The starting design was a nanobody that met a TF-B3 domain-containing protein from Ficus carica through all three CDRs and part of its framework.

Starting nanobody: DVQLVESGGGLVQPGGSLRLSCAASESLASLLQLAWYRQGPGEQRELVAVIFVGDTIGYADSVKGRFTISRDNAKNMVYLLMSNLRPEDTAVYYCNRLRRGPWGQGTQVTVSS

Target: MEFLQKKLKKTDITEKLTVPSEWLGDILPYPPRNHDEVRFEVSLISLNDKSTIKSYPFVLSTRPIGFLKPVLQSKGWLAFVRETGLGIGDTIHIRKDGNGQIQVGIEYDFARRMTTY

This is the structural model for those sequences.
């Protein structure tokens, strides 16, 4: 199983994760028929040895009116951001393993300097 | 509300070594990541090293090969072993969660002959 990746932008860190379309179907579930949301579990893993660190509940939303891109809703996503320390320019890596488990790993960008508030 | 207390700083000659310690007020098993930062005179605070659960470790290029971050969950401690110190490593060193305030007092490291 190969990882797909996304380098995080400011709105991904401050609001909600905009989901790349290539993640849908193969990795992330579509919402059920006649629904615009789906809840699922994601395992945070170590990229070094692929061991599971912790599981997180996320909600993927599609918006049929006025919004074309799916997102991970702020409540679960921003809690994950806060706990892991993700910032602008960090990369998340995501895959579905052979058992159907959705896994995410983190690659921190050390090239950036930070002032924290 | 995590409290982190840095210690182990001091004055060393170039080429010397120091080990910094960071004592956490909460169990380290509940913290996914901890980092060392440093701030030199008149400079912005910069990330030096991070230790993430599952043995993921990262270093700034300026310290790779000279600094080693480690954690001891039983003692609730994170360490930064600094070797082959240079005058450019002079700074106040801080331990914190990655990209989080507030900051502690830090521990001063001064590398001077």
């Amino acid at each position: 199983m190969e990882f797909l990746q996304k380098k995080l932008k400011k709105t991904d860190i401050t609001e909600k994760l905009t989901v790349p379309s290539e993640w849908l179907g193969d990795i992330l579930p579509y919402p059920p028929r006649n629904h615009d949301e789906v809840r699922f579990e994601v395992s945070l893993i170590s990229l070094n040895d692929k061991s599971t660190i912790k599981s997180y509940p996320f909600v993927l939303s599609t918006r049929p009116i006025g919004f074309l891109k799916p997102v991970l809703q702020s409540k679960g996503w921003l809690a994950f951001v806060r706990e892991t320390g993700l910032g602008i320019g960090d990369t998340i890596h995501i895959r579905k393993d052979g058992n159907g488990q959705i896994q995410v790993g983190i690659e921190y960008d050390f090239a950036r300097r930070m002032t924290t508030y | 509300d995590v409290q982190l207390v840095e210690s182990g700083g001091g004055l060393v000659q170039p080429g010397g070594s120091l080990r910094l310690s960071c004592a956490a007020s909460e169990s380290l098993a509940s913290l996914l990541q901890l980092a060392w930062y440093r701030q030199g005179p008149g400079e912005q605070r910069e990330l030096v090293a991070v230790i993430f659960v599952g043995d993921t470790i990262g270093y700034a290029d300026s310290v790779k090969g000279r600094f080693t971050i480690s954690r001891d969950n039983a003692k609730n401690m994170v360490y930064l072993l600094m070797s082959n110190l240079r005058p450019e490593d002079t700074a106040v060193y801080y331990c914190n969660r990655l990209r989080r305030g507030p900051w502690g007092q830090g521990t001063q490291v001064t590398v001077s002959s």

Residues are numbered sequentially along each chain, not by an antibody scheme. All structures and binding outcomes here were computed, and none was tested experimentally. CDR1 and CDR3 lay against target R82 to G87, where a helix runs into a loop. CDR2 covered target strand residues L44 and I53 and the aromatics Y108 and F110, while the framework reached target F110 and M114.

The first mutant was D55->Y/L98->H/R99->A. D55 had grazed target N48, L98 had rested on target G85 and Y108, and R99 had formed a hydrogen bond to the target G85 backbone and a salt bridge with target D90. The substitutions were predicted to weaken binding. No reliable pose emerged; losing arginine's polar contacts was one plausible cause.

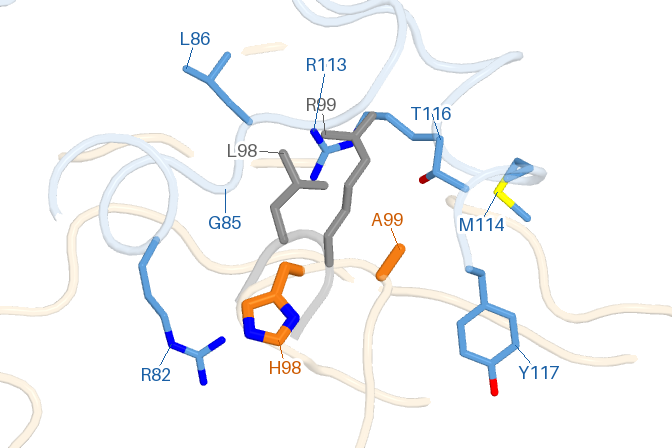
R99->A and L98->H near target G85, L86 and R113, with old side chains gray, new ones orange and target residues blue. Dashes in these pictures mark polar contacts in a single prediction; some don't hold up in repeat predictions, and the text doesn't count them.

T56->M/Y59->H changed two CDR2 residues that had only brushed the target, T56 at S46 and N48, and Y59 at F110. Predicted affinity decreased. The mutant could not be placed with confidence, which such faint contacts did not explain.

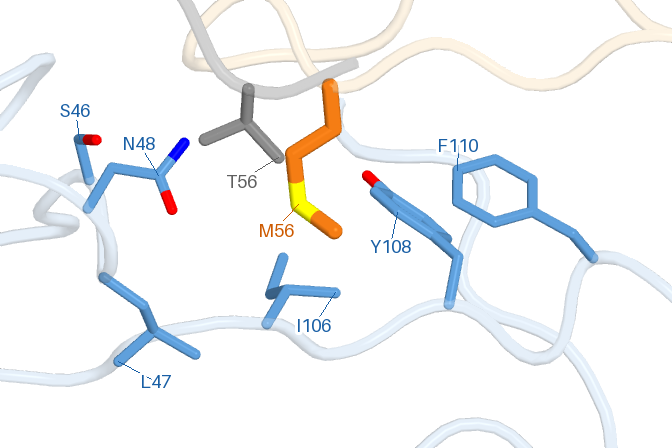
T56->M near target S46, N48 and I106.

F52->L/D55->G/R99->K altered the ring lying on target L44, I53 and Y108, the aspartate near target N48 and the salt-bridging arginine. This was a poorer predicted binder, with no dependable pose. Lysine kept the charge but may not have reproduced arginine's hydrogen bonding.

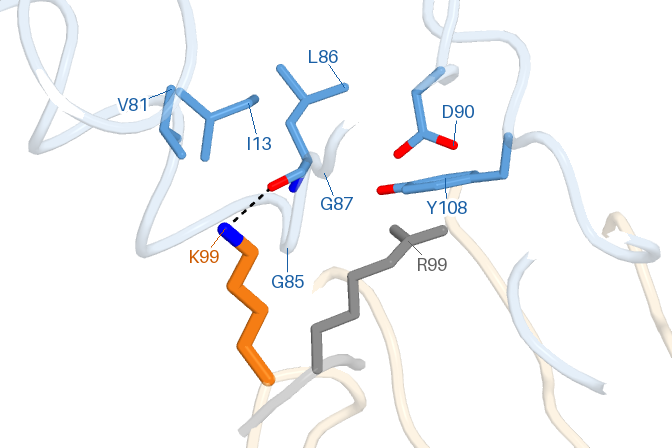
R99->K near target G85, G87 and D90.

T56->Q/R100->G replaced the threonine near target S46 and an arginine hydrogen-bonded to the target R82 backbone. Predicted affinity was essentially unchanged, and the starting design remained the running best. Q56 bonded to the target I106 backbone, G100 made no stable contact, and a shift moved F52 from target L44 and I53 to F110 and R113. Gains and losses may have cancelled.

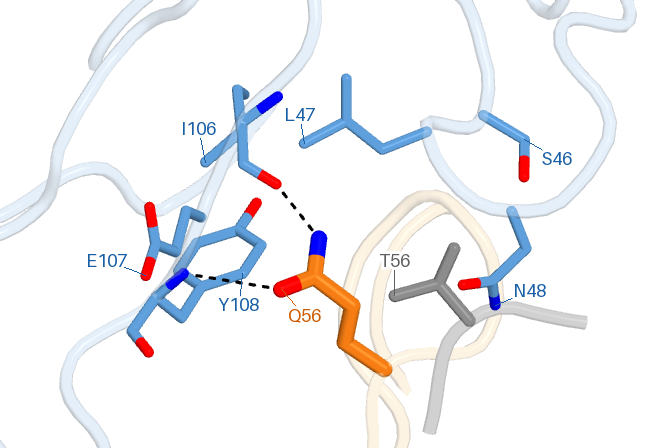
T56->Q near target N48 and I106.

V50->S/R100->W changed a valine resting on target F110 and the same arginine. The pair was predicted to boost binding and became the running best. S50 still met target F110, and W100 lay against target R82. A broad indole ring suits an arginine side chain and removes a like charge, although S50 may also have contributed.

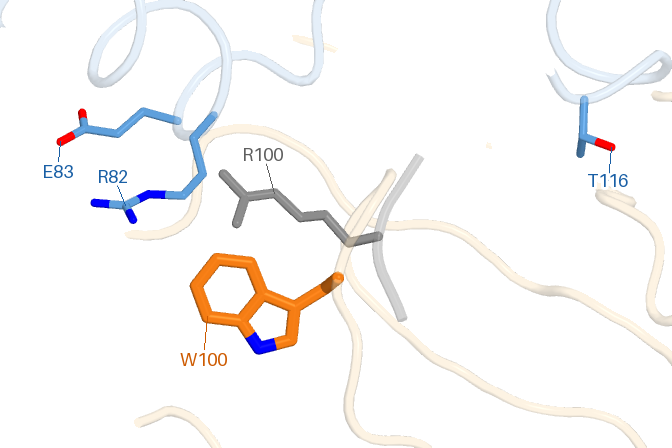
R100->W beside target R82 and E83.

In Q33->N/G58->N, the original glutamine had lain against target T84 and G85, and the glycine had skimmed target F110. Predicted affinity decreased sharply, and no credible pose was found. The shorter amide at 33 may have fallen short of the target helix end.

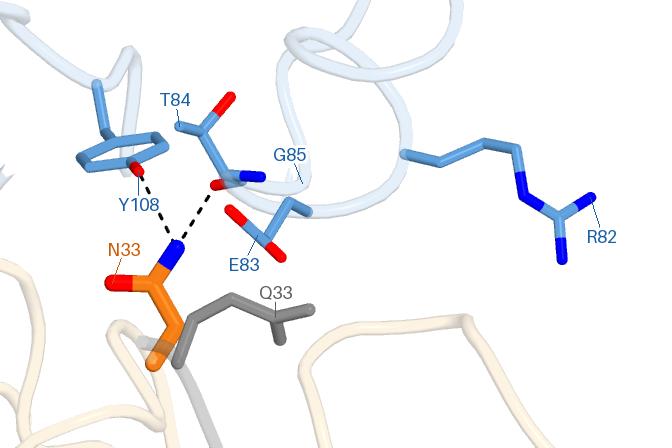
Q33->N near target T84 and G85.

L32->E/S50->D/R99->N replaced residues lying on target E83 and F110, plus R99, by then only loosely touching target I13, V81, L86 and G87. The set was expected to hurt greatly and gave no trustworthy pose. Plausibly, an acid at 32 repelled target E83, and another at 50 was costly to bury against an aromatic ring.

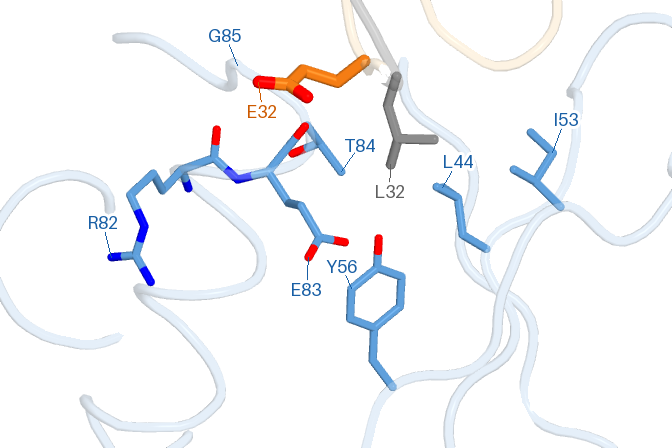
L32->E near target E83 and T84.

F52->L/T56->V changed the phenylalanine, now on target Y108 and F110, and a threonine with no lasting contact. The mutant was a better predicted binder and was carried forward. L52 retained both aromatic partners, V56 joined it on target F110, and Q33 gained a hydrogen bond to the target R82 backbone. Added nonpolar contact probably helped, despite R99 approaching the like-charged target R113.

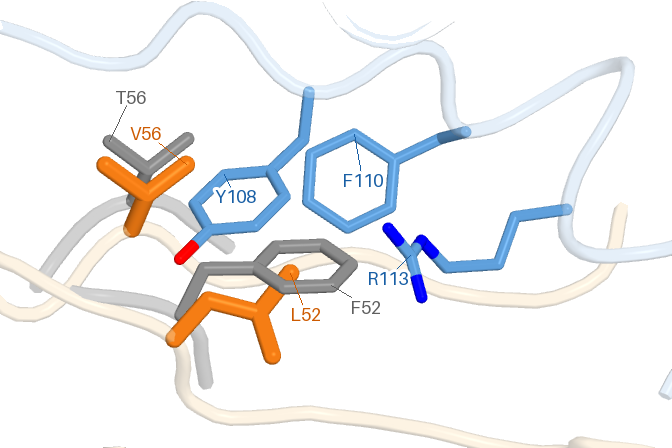
F52->L and T56->V beside target Y108 and F110.

L52->F/G58->A/Y59->E changed that leucine and two residues at the fringe of target M114, with G58 also near target F110. Predicted affinity decreased. F52 added target R113 and A58 met target F110, but binder L47 and L98 both lost target R113, and L98 lost target G85. The larger ring may have displaced them, although its effect was not isolated.

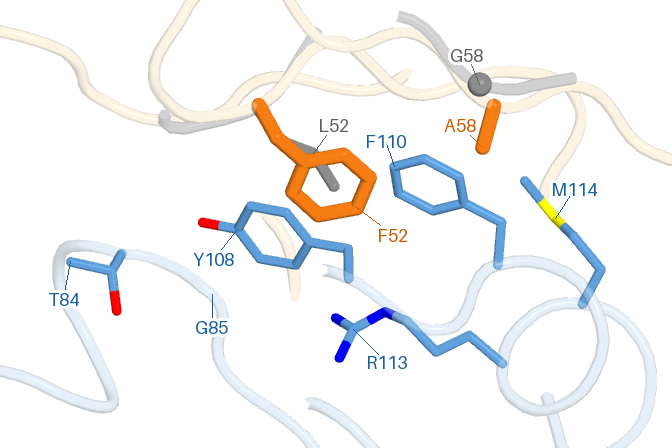
L52->F and G58->A near target Y108, F110 and R113.

L52->Y/G58->S again altered the leucine on target Y108 and F110 and the glycine nearby. It was predicted to diminish binding severely, leaving the pose unresolved. Tyrosine's bulk and hydroxyl may have fitted this patch poorly.

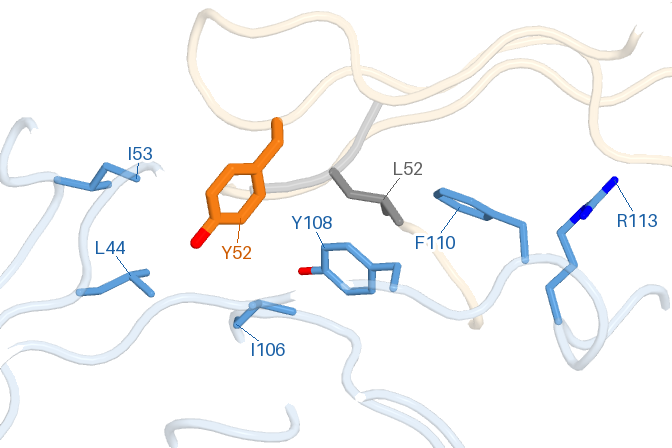
L52->Y near target Y108 and F110.

L32->F/G54->F put rings in place of the leucine on target E83 and a glycine grazing target S46 and I53. Predicted affinity fell steeply. No reliable pose was obtained, and crowding at either site was a possible reason.

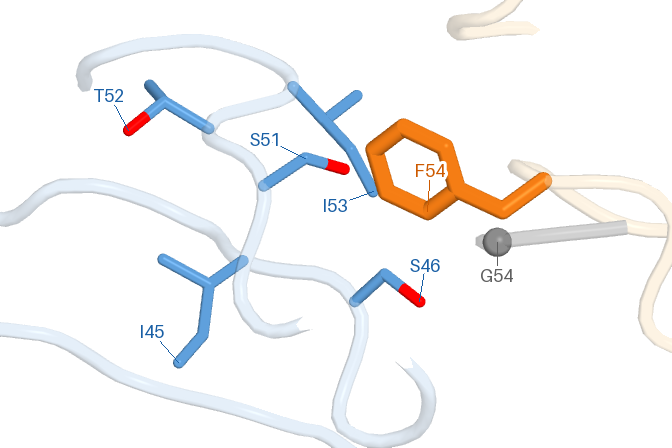
G54->F, laid onto the earlier design's pose, near target S46 and I53.

S50->V/G58->N/L98->I changed two residues lightly touching target F110 and M114, and a leucine lying on target G85 and R113. The combination was predicted to strengthen binding and became the running best. N58 settled against target F110 and I98 reached target Y117, while V50 stayed marginal and binder L47 lost target R113. The new contacts with aromatic rings were a likely benefit. N58's presence here also pointed to Q33->N as the liability in their earlier pairing.

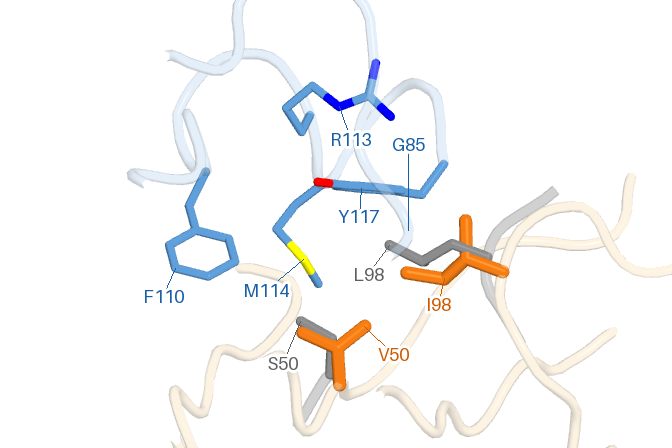
L98->I and S50->V near target F110, R113 and Y117.

N58->P/I98->L/W100->G replaced residues resting on target F110, Y117 and R82, respectively. The result was a far poorer predicted binder. P58 and L98 both reached target Y108, but G100 had no stable partner, and in the shifted pose Q33 lost its bond to target R82 and L52 left target F110. Removing the indole may have loosened one edge, and proline may have distorted CDR2.

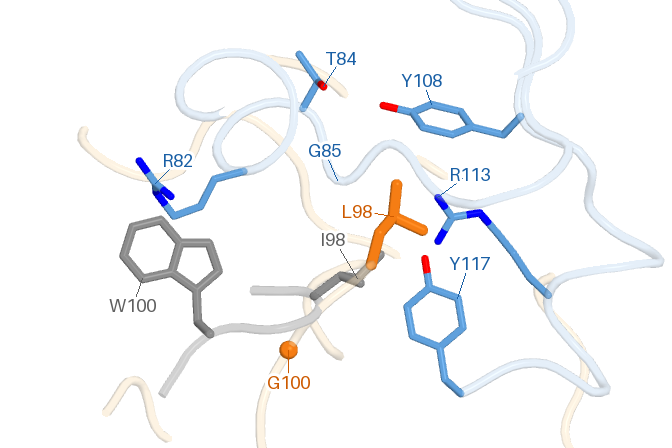
I98->L and W100->G near target R82, Y108 and Y117.

V50->F/G54->K enlarged two lightly engaged residues, the first near target F110 and the second near target S46, N48 and I53. This was predicted to weaken binding greatly. F50 took target Y108 and F110 while L52 lost both, suggesting competition for one surface. K54 found no steady partner, and the shift broke Q33's hydrogen bond and brought binder D55 near the like-charged target D49.

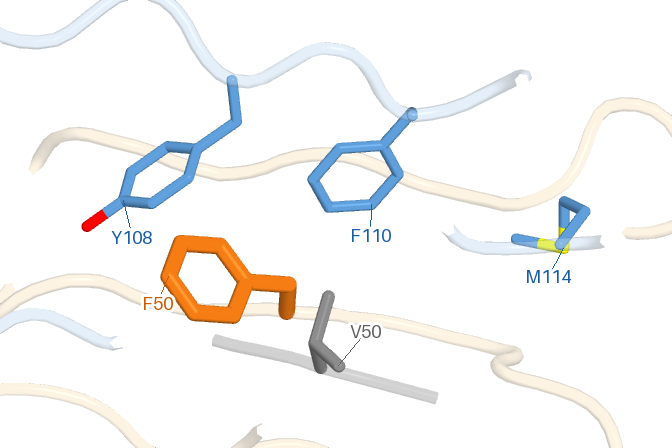
V50->F beside target Y108 and F110.

L32->F/V53->P changed the leucine on target E83 and a valine nestled among target L44, T84 and Y108. Predicted affinity decreased substantially. F32 spread across target L44, I53, K54, E83 and T84, P53 touched target I53 instead of valine's partners, and the binder shifted, costing Q33 its hydrogen bond. The ring may have wedged into space that valine had filled.

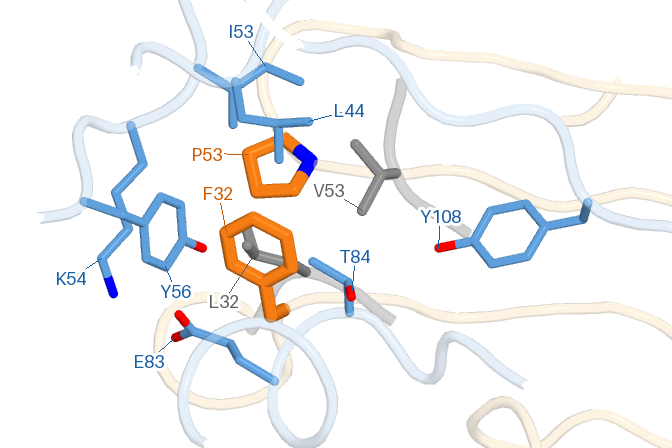
L32->F and V53->P near target L44, I53 and T84.

L52->V/R99->K shortened the leucine on target Y108 and F110 and the arginine, which now bonded to the target G85 and L86 backbone, close to target R113. The pair was expected to hurt considerably. V52 lost target F110, K99 merely grazed the loop, and I98 lost target Y117. Both replacements probably lacked the necessary reach.

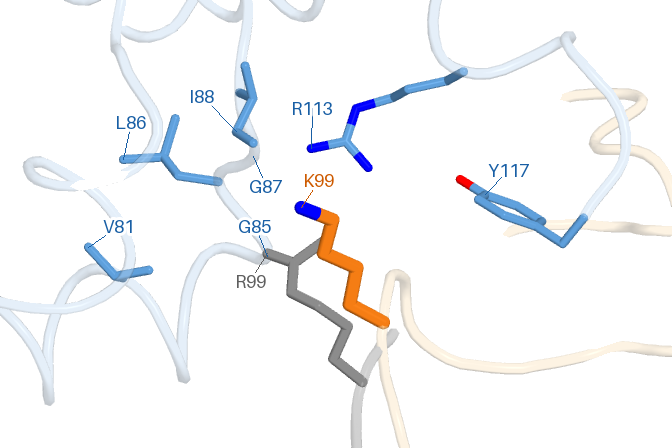
R99->K near target G85, L86 and G87.

The best design overall came from the S50->V/G58->N/L98->I mutant and differed from the start by F52->L/T56->V/G58->N/L98->I/R100->W. It was a far better predicted binder than the start, with a moderately confident modelled interface.

Final nanobody: DVQLVESGGGLVQPGGSLRLSCAASESLASLLQLAWYRQGPGEQRELVAVILVGDVINYADSVKGRFTISRDNAKNMVYLLMSNLRPEDTAVYYCNRIRWGPWGQGTQVTVSS

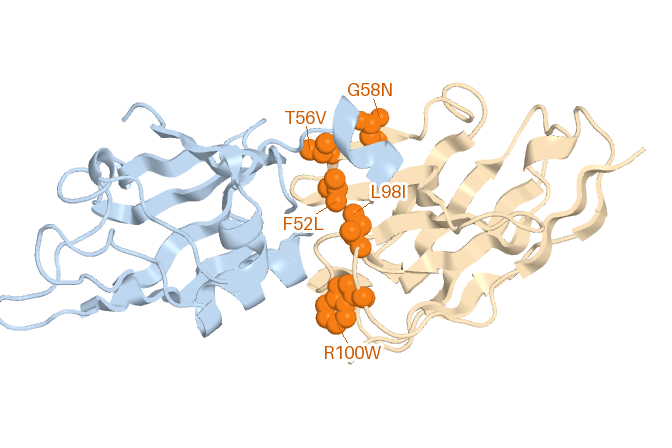
The whole final complex, with the target pale blue, the binder pale orange and side chains differing from the start as orange spheres.

No substitution was tested alone, so these preferences are inferences. On the target's nonpolar surface around L44, Y108 and F110, the predictions favored medium-sized aliphatic side chains, namely binder L52, V53 and V56, with N58 alongside and a small residue at 50. Along target R82 to L86, they favored leucine at binder 32, tryptophan at 100 against target R82, and glutamine at 33 and arginine at 99, both long enough to hydrogen-bond to the target backbone. Binder L47 and I98 supplied nonpolar cover for target M114 and Y117. The predictions disfavored mutants that shortened Q33, replaced R99, put acids or rings at 32 or 50, enlarged G54, moved 52 away from leucine once it was in place, or introduced proline into CDR2. Extra contacts did not compensate when the binder shifted and lost Q33's backbone bond.